Reading a nanobody interface on a Deinococcus HEPN domain

The nanobody covers a helical surface of a HEPN domain-containing protein from Deinococcus, where aspartates and glutamates surround a phenylalanine and a tryptophan. Everything here is computational: structures and outcomes come from prediction, with no assay behind them.

The target sequence is MTPFEKARISLQAALQLLKASPSAQAHNQVVHHLHDAHDLIRPETKSGSTGQPFEPLKPKLLSFSQYQRHATEARDHTQEALDELEFMLEEGISAEWVNSIADSIHEAYEKL

The starting nanobody is EVQLVESGGGLVQAGGSLRLSCVASGIIDKDGLRAWYRQPPGNERDWVATIGQFSTHYADSVKGRFTVSRDNAKNTLYLQMNSLEPEDTATYYCWDYHERIWGQGTLVTVSS

A model of the two together, with the target as the first chain:
Amino acid sequence: MTPFEKARISLQAALQLLKASPSAQAHNQVVHHLHDAHDLIRPETKSGSTGQPFEPLKPKLLSFSQYQRHATEARDHTQEALDELEFMLEEGISAEWVNSIADSIHEAYEKL
Amino acid sequence: EVQLVESGGGLVQAGGSLRLSCVASGIIDKDGLRAWYRQPPGNERDWVATIGQFSTHYADSVKGRFTVSRDNAKNTLYLQMNSLEPEDTATYYCWDYHERIWGQGTLVTVSS
Repeated sequence: MTPFEKARISLQAALQLLKASPSAQAHNQVVHHLHDAHDLIRPETKSGSTGQPFEPLKPKLLSFSQYQRHATEARDHTQEALDELEFMLEEGISAEWVNSIADSIHEAYEKL
Repeated sequence: EVQLVESGGGLVQAGGSLRLSCVASGIIDKDGLRAWYRQPPGNERDWVATIGQFSTHYADSVKGRFTVSRDNAKNTLYLQMNSLEPEDTATYYCWDYHERIWGQGTLVTVSS
């Protein structure tokens, strides 16, 4: 299974949890899935300023109230990342696509 | 039944501009990925541009010259085409990722 196929599975898992009733366990699992998906694809990213892959997502302290307030926004960004990934796999892999997918994952991660 | 209808095609001189529209009828996900493709005479259908809720993507051959946008209130997708070249001659199709449907196409002819 390719890193992109593994990342798709992680994004699907995160999305399923974000669509369900909030819980602290779900919060922790979503953050873990988003982090894993980002790590799987970031080797194929390419920073416009450095030419190097994007940095890993930084660890964060979890606040369940933040999750409750922002889960819908995180879900929307997660859905876009998944849709972009699937579109890219159909049309051809490129750093510009992977960069955008990584940015969508990062946005979802930051909201949580 | 969901349908996509393209319009705005025609004959234009090289260096000119044209704006294509794609109107969606029926119930459609306003925020989902939508794309423009084109089929040059006697050739395969090629991807041109994709728009999501938070992102846009362009084929290298059109980047900097074409702009995809949408007006969700009108269920309409646009493709602004500038600096047109004879190689842009094609039938342009609108595609909806969620519904997996194509429009009927609109012909663009760029004369030198």

Numbering is sequential along each chain. Mutations are always in the binder, and each variant is compared with the parent sequence, the best design so far.

In Q53R/S55H/Y97F, the outgoing Gln53 and Ser55 of CDR2 hydrogen-bond to target Glu80, Ser55 also to Glu84, and Tyr97 of CDR3 touches Asp83 and bonds to Glu86. Where does this variant stand in predicted binding? Ahead, and it becomes the parent sequence. Arg53 forms a salt bridge with target Asp76, His55 adds a bond to Ser100, and Phe97 trades its hydrogen bond for packing on Glu86 and Phe87. Charge pairing and aromatic contact may both help.

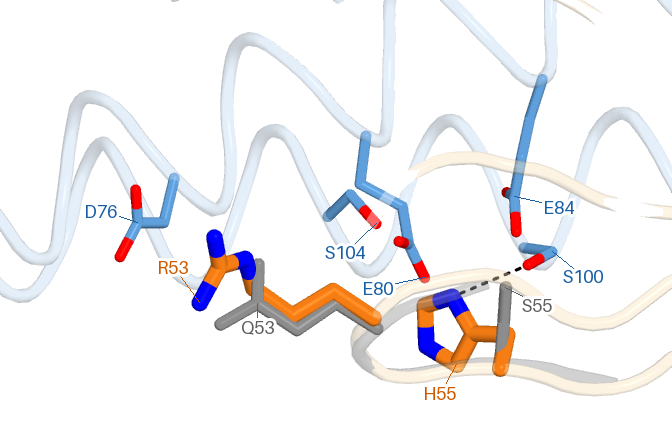
S55H and Q53R near target Asp76, Glu80, Glu84 and Ser100, with old side chains gray, new ones orange and target residues blue. Dashes in these pictures mark polar contacts in a single prediction; the discussion ignores those that don't recur across predictions.

H57K/F97Y restores the tyrosine and replaces CDR2's His57, which bonds to target Glu84 and Ser100 and rests on Trp97. Is the modelled binder less sticky? Yes, much less. Lys57 lies against target Glu96 and Trp97 without either bond, and binder Tyr97 keeps only a bond to Glu86. A positive charge seems a poor substitute for well-placed contacts.

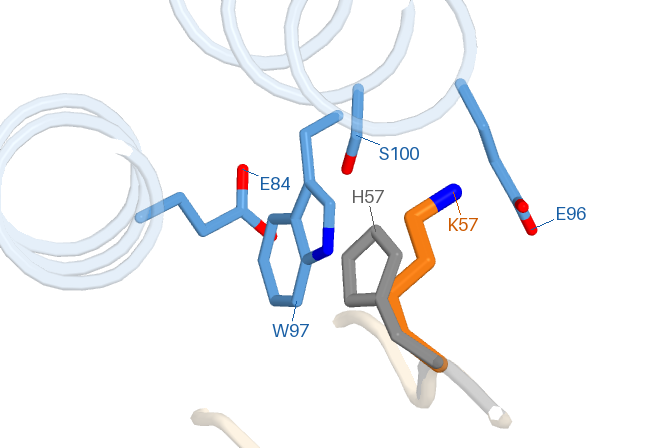
H57K beside target Glu84, Glu96, Trp97 and Ser100.

L33W/R53T/H98Y alters CDR1's Leu33, which packs on target Asp83, Glu84 and Phe87, along with the bridging Arg53 and CDR3's His98, bonded to Asp83. Does this reduce the predicted hold? Yes, greatly. Trp33 touches more of the target and Tyr98 keeps the bond, but the Asp76 bridge goes and binder Ala35 leaves Phe87. The bulky indole may displace its neighbours.

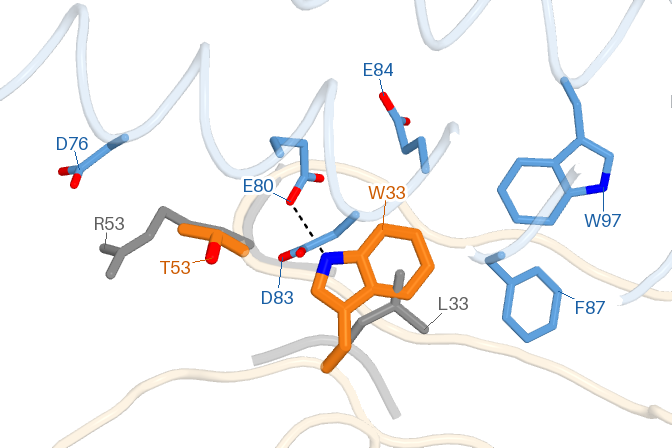
L33W and R53T with target Asp76, Glu80, Asp83 and Phe87.

G52H/H55T/R100Y changes CDR2's Gly52, which grazes target Glu80, His55 with its hydrogen bonds, and CDR3's Arg100, salt-bridged to Glu90. How does it stack up in the prediction? Far behind. The model finds no reliable placement for the binder, so contacts cannot explain the result.

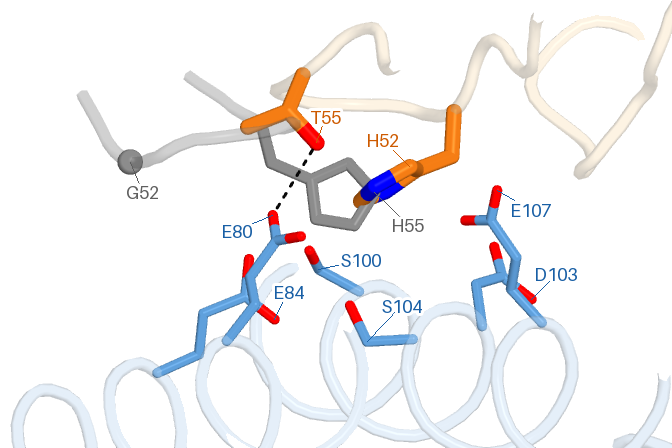
H55T and G52H near target Glu80, Glu84 and Ser100.

T50I/G52K/H98N replaces Gly52 again, the Asp83 partner His98, and CDR2's Thr50, which sits on target Phe87 and Trp97. Where does its computed binding fall? Far below the parent's, again without a trustworthy pose. Lysine might seem suited to these acids, but it could lack room at position 52.

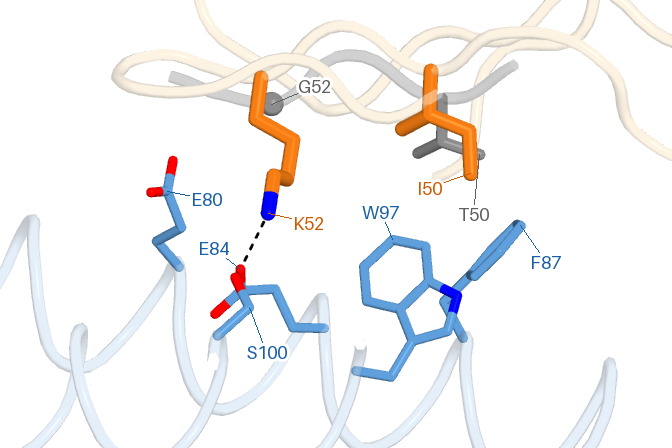
G52K and T50I near target Glu80, Glu84, Phe87 and Trp97.

L33Q/R53K swaps the leucine on target Phe87 and the arginine paired with Asp76. Does predicted stickiness drop? Yes, sharply. Lys53 preserves the salt bridge, but Gln33 touches only Asp83, while binder Ala35 and Tyr37 lose packing on Phe87 and Glu91 respectively. Thinner hydrophobic cover is the likelier cause.

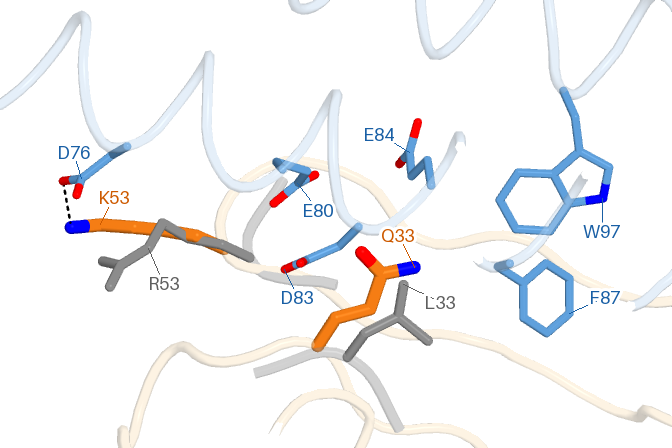
L33Q and R53K with target Asp76, Asp83 and Phe87.

L33H/F54H/F97E changes Leu33 and binder Phe97, both on target Phe87, and CDR2's Phe54, which lies over Asp76, His77 and Glu80. Is the modelled hold weakened? Yes, severely. Both histidines stay in contact, but Glu97 brings negative charge close to target Asp83 and Glu86, which probably repel it.

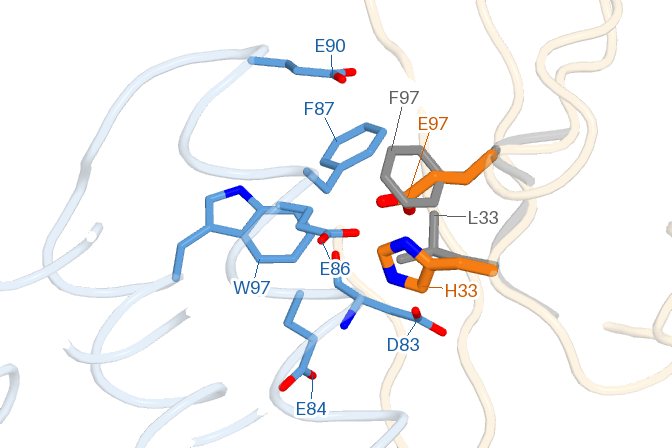
L33H and F97E near target Asp83, Glu86 and Phe87.

L33Y/G52H/H55N revisits the leucine against target Phe87 and the glycine and histidine next to Glu80. How does its predicted binding compare? It is far poorer. With no dependable pose to inspect, crowding by the new rings is only a guess.

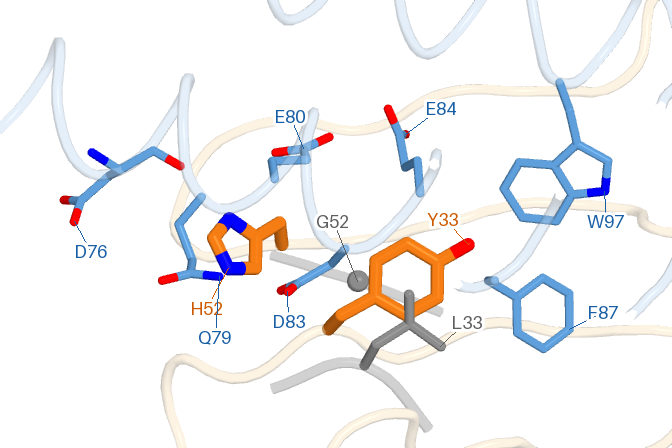
L33Y and G52H among target Glu80, Asp83, Glu84 and Phe87.

L33F/F54E/H98Q replaces Leu33 on target Phe87, Phe54 over His77 and Glu80, and His98 at Asp83. Where does the model place it? Far behind the parent. Glu54 bonds to target His77 and Ser104 but sits near the like-charged Glu80, and Gln98 makes no lasting contact. As with tryptophan, phenylalanine at 33 reaches target Trp97 while binder Ala35 loses Phe87. Repulsion and crowding may both contribute.

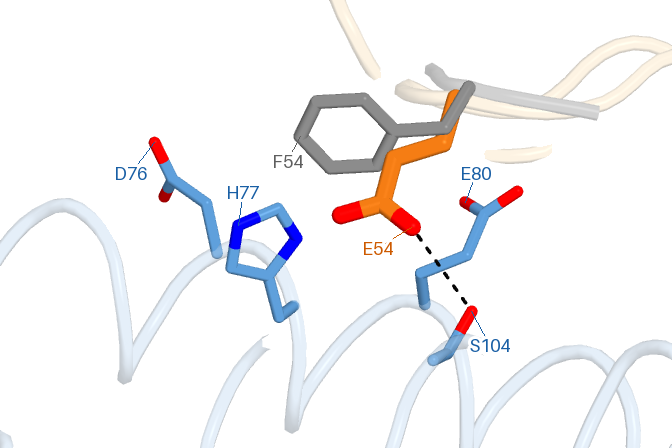
F54E with target Asp76, His77, Glu80 and Ser104.

K30E/G52L/E99Q changes Lys30 in CDR1 and Glu99 in CDR3, neither in steady contact, plus the glycine skimming target Glu80. Is the binder predicted to be less sticky? No, stickier, and this becomes the parent sequence. Leu52 packs on target Glu80, Asp83 and Glu84, and binder Phe97 reaches Glu90, although His55 loses its bonds to Glu84 and Ser100. Positions 30 and 99 remain out of contact, so leucine filling a gap along the acids' carbon stems is a plausible, though unisolated, explanation.

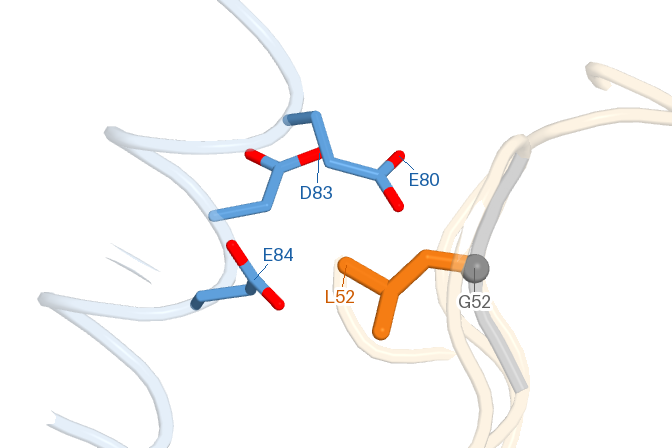
G52L against target Glu80, Asp83 and Glu84.

A35V/L52I/F54W alters CDR1's Ala35 on target Phe87, the new Leu52, and Phe54 over Asp76, His77 and Glu80. Does the computed hold lessen? Yes, it does. Each replacement keeps the same partners, but binder Arg53 loses packing on Asp76, and Phe97 on Glu90. Altered shape may nudge the loops, though the contacts say little more.

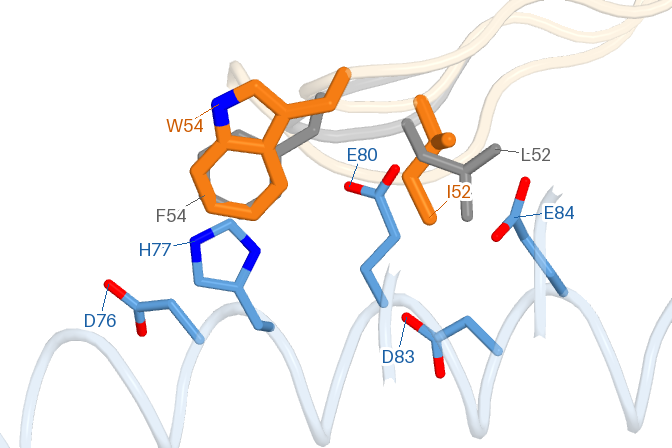
F54W and L52I with target Asp76, His77, Glu80 and Glu84.

R53L/Y58F/F97G replaces Arg53 at target Asp76, CDR2's Tyr58 at the edge of Glu96, and binder Phe97 on Glu86, Phe87 and Glu90. How does it fare in predicted binding? Far worse. Leu53 touches Asp76 but cannot pair with its charge, Phe58 and Gly97 make no steady contact, and binder Arg100 loses its bridge to Glu90. The interface probably loosens at both ends.

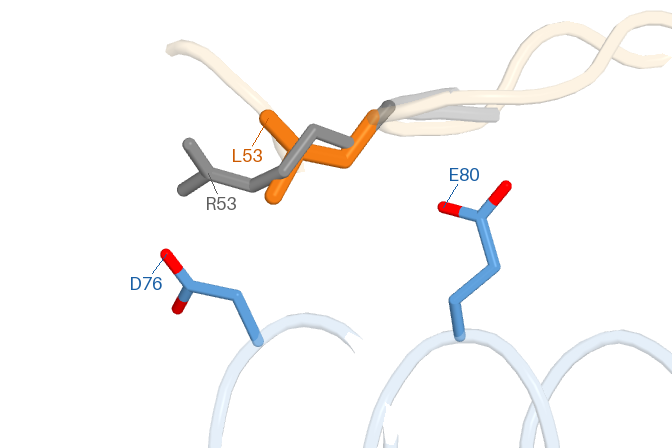
R53L beside target Asp76 and Glu80.

L52R/F54G/F97V changes two binder residues packed on target Glu80 and the ring against Phe87. Where does it stand in the prediction? Far behind, with no credible pose. Losing two aromatic rings could be costly, and arginine may not fit where leucine does.

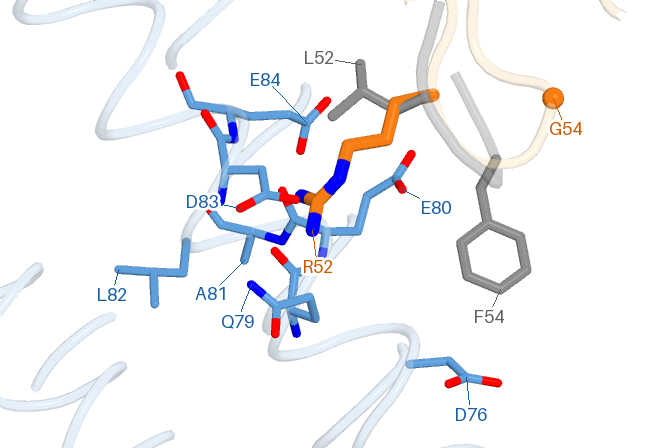
L52R and F54G laid onto the parent's pose, near target Asp76, Glu80, Asp83 and Glu84.

I28Q/G32Y changes two CDR1 residues that have no steady target contact. Does modelled stickiness decline? No, it rises, and the variant becomes the parent sequence. Neither new residue settles on the target. Framework Trp47 gains packing on target Glu91, while binder Glu30 comes near the like-charged Asp76. The contacts do not explain the gain, which may reflect a change in loop shape.

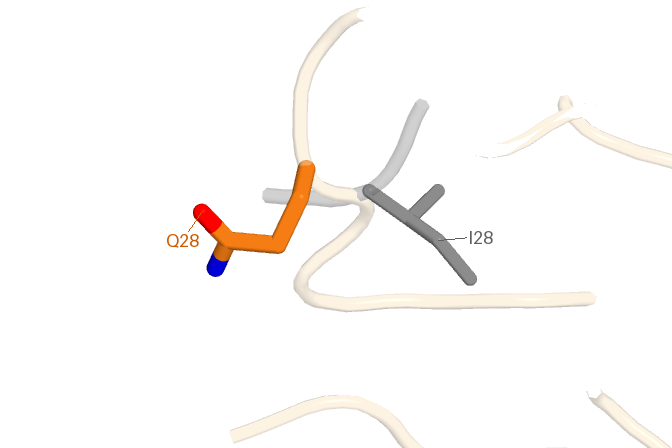
I28Q, with no target residue close enough to be drawn.

L52I/F54W/F97M replaces Leu52 on target Glu80, Asp83 and Glu84, the neighbouring Phe54, and the CDR3 ring on Glu86, Phe87 and Glu90. Is the predicted hold reduced? Yes, heavily. Trp54 keeps its partners, but Ile52 loses Asp83 and Met97 touches only Glu86. The drop exceeds that of the earlier variant containing L52I/F54W, suggesting the ring matters, though the parent and third mutation both differ.

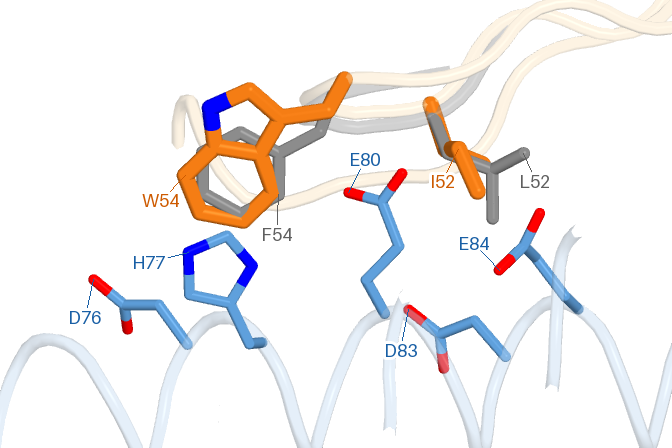
F54W and L52I near target His77, Glu80, Asp83 and Glu84.

L33Q/L52Y/F54L changes Leu33 on target Asp83 and Phe87, and Leu52 and Phe54 around Glu80. How does its computed binding measure up? It falls far short, and the binder cannot be placed with confidence. Disrupted packing is plausible, but no contacts are available to check.

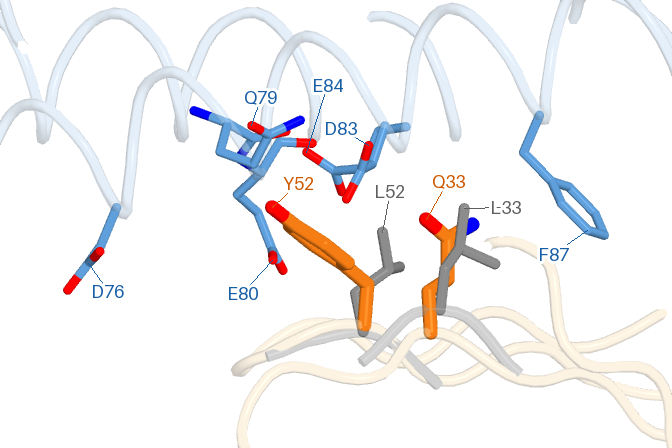
L52Y and L33Q laid onto the parent's pose, near target Glu80, Asp83, Glu84 and Phe87.

The best design carries Q53R/S55H/Y97F, K30E/G52L/E99Q and I28Q/G32Y. It is predicted to bind far better than the start, with a confidently modelled interface.

Its sequence is EVQLVESGGGLVQAGGSLRLSCVASGIQDEDYLRAWYRQPPGNERDWVATILRFHTHYADSVKGRFTVSRDNAKNTLYLQMNSLEPEDTATYYCWDFHQRIWGQGTLVTVSS

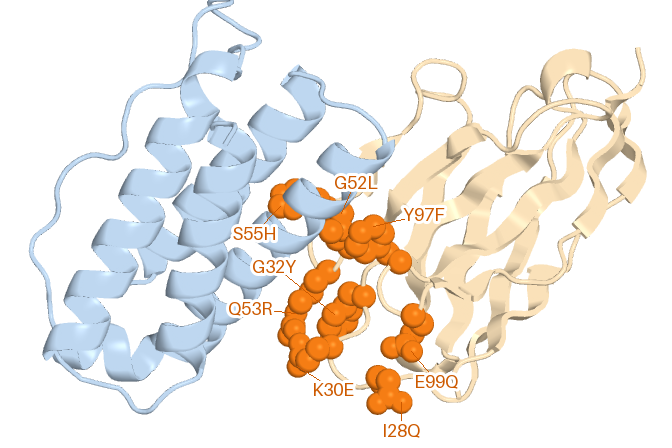
The final complex, with the target pale blue, the binder pale orange and side chains that differ from the start as orange spheres.

The predictions favor a close hydrophobic fit around target Phe87, made by binder Leu33, Ala35, Tyr37, Trp47, Thr50 and Phe97, with Trp47 and Thr50 also covering target Trp97. Along the acidic helix, they favor leucine at binder position 52 and phenylalanine at 54. Polar partners complete the site: binder Arg53 and Arg100 pair with target Asp76 and Glu90, His55 bonds to Glu80, His57 to Glu84 and Ser100, and His98 to Asp83.

Because mutations arrive in groups, these preferences are inferences. The predictions argue against aromatic or polar replacements for Leu33, rings or long basic side chains at 52, acids at 54 or 97, and giving up the positive charge at 53. Above all, they favor side chains that fit this surface over ones that merely add charge or bulk.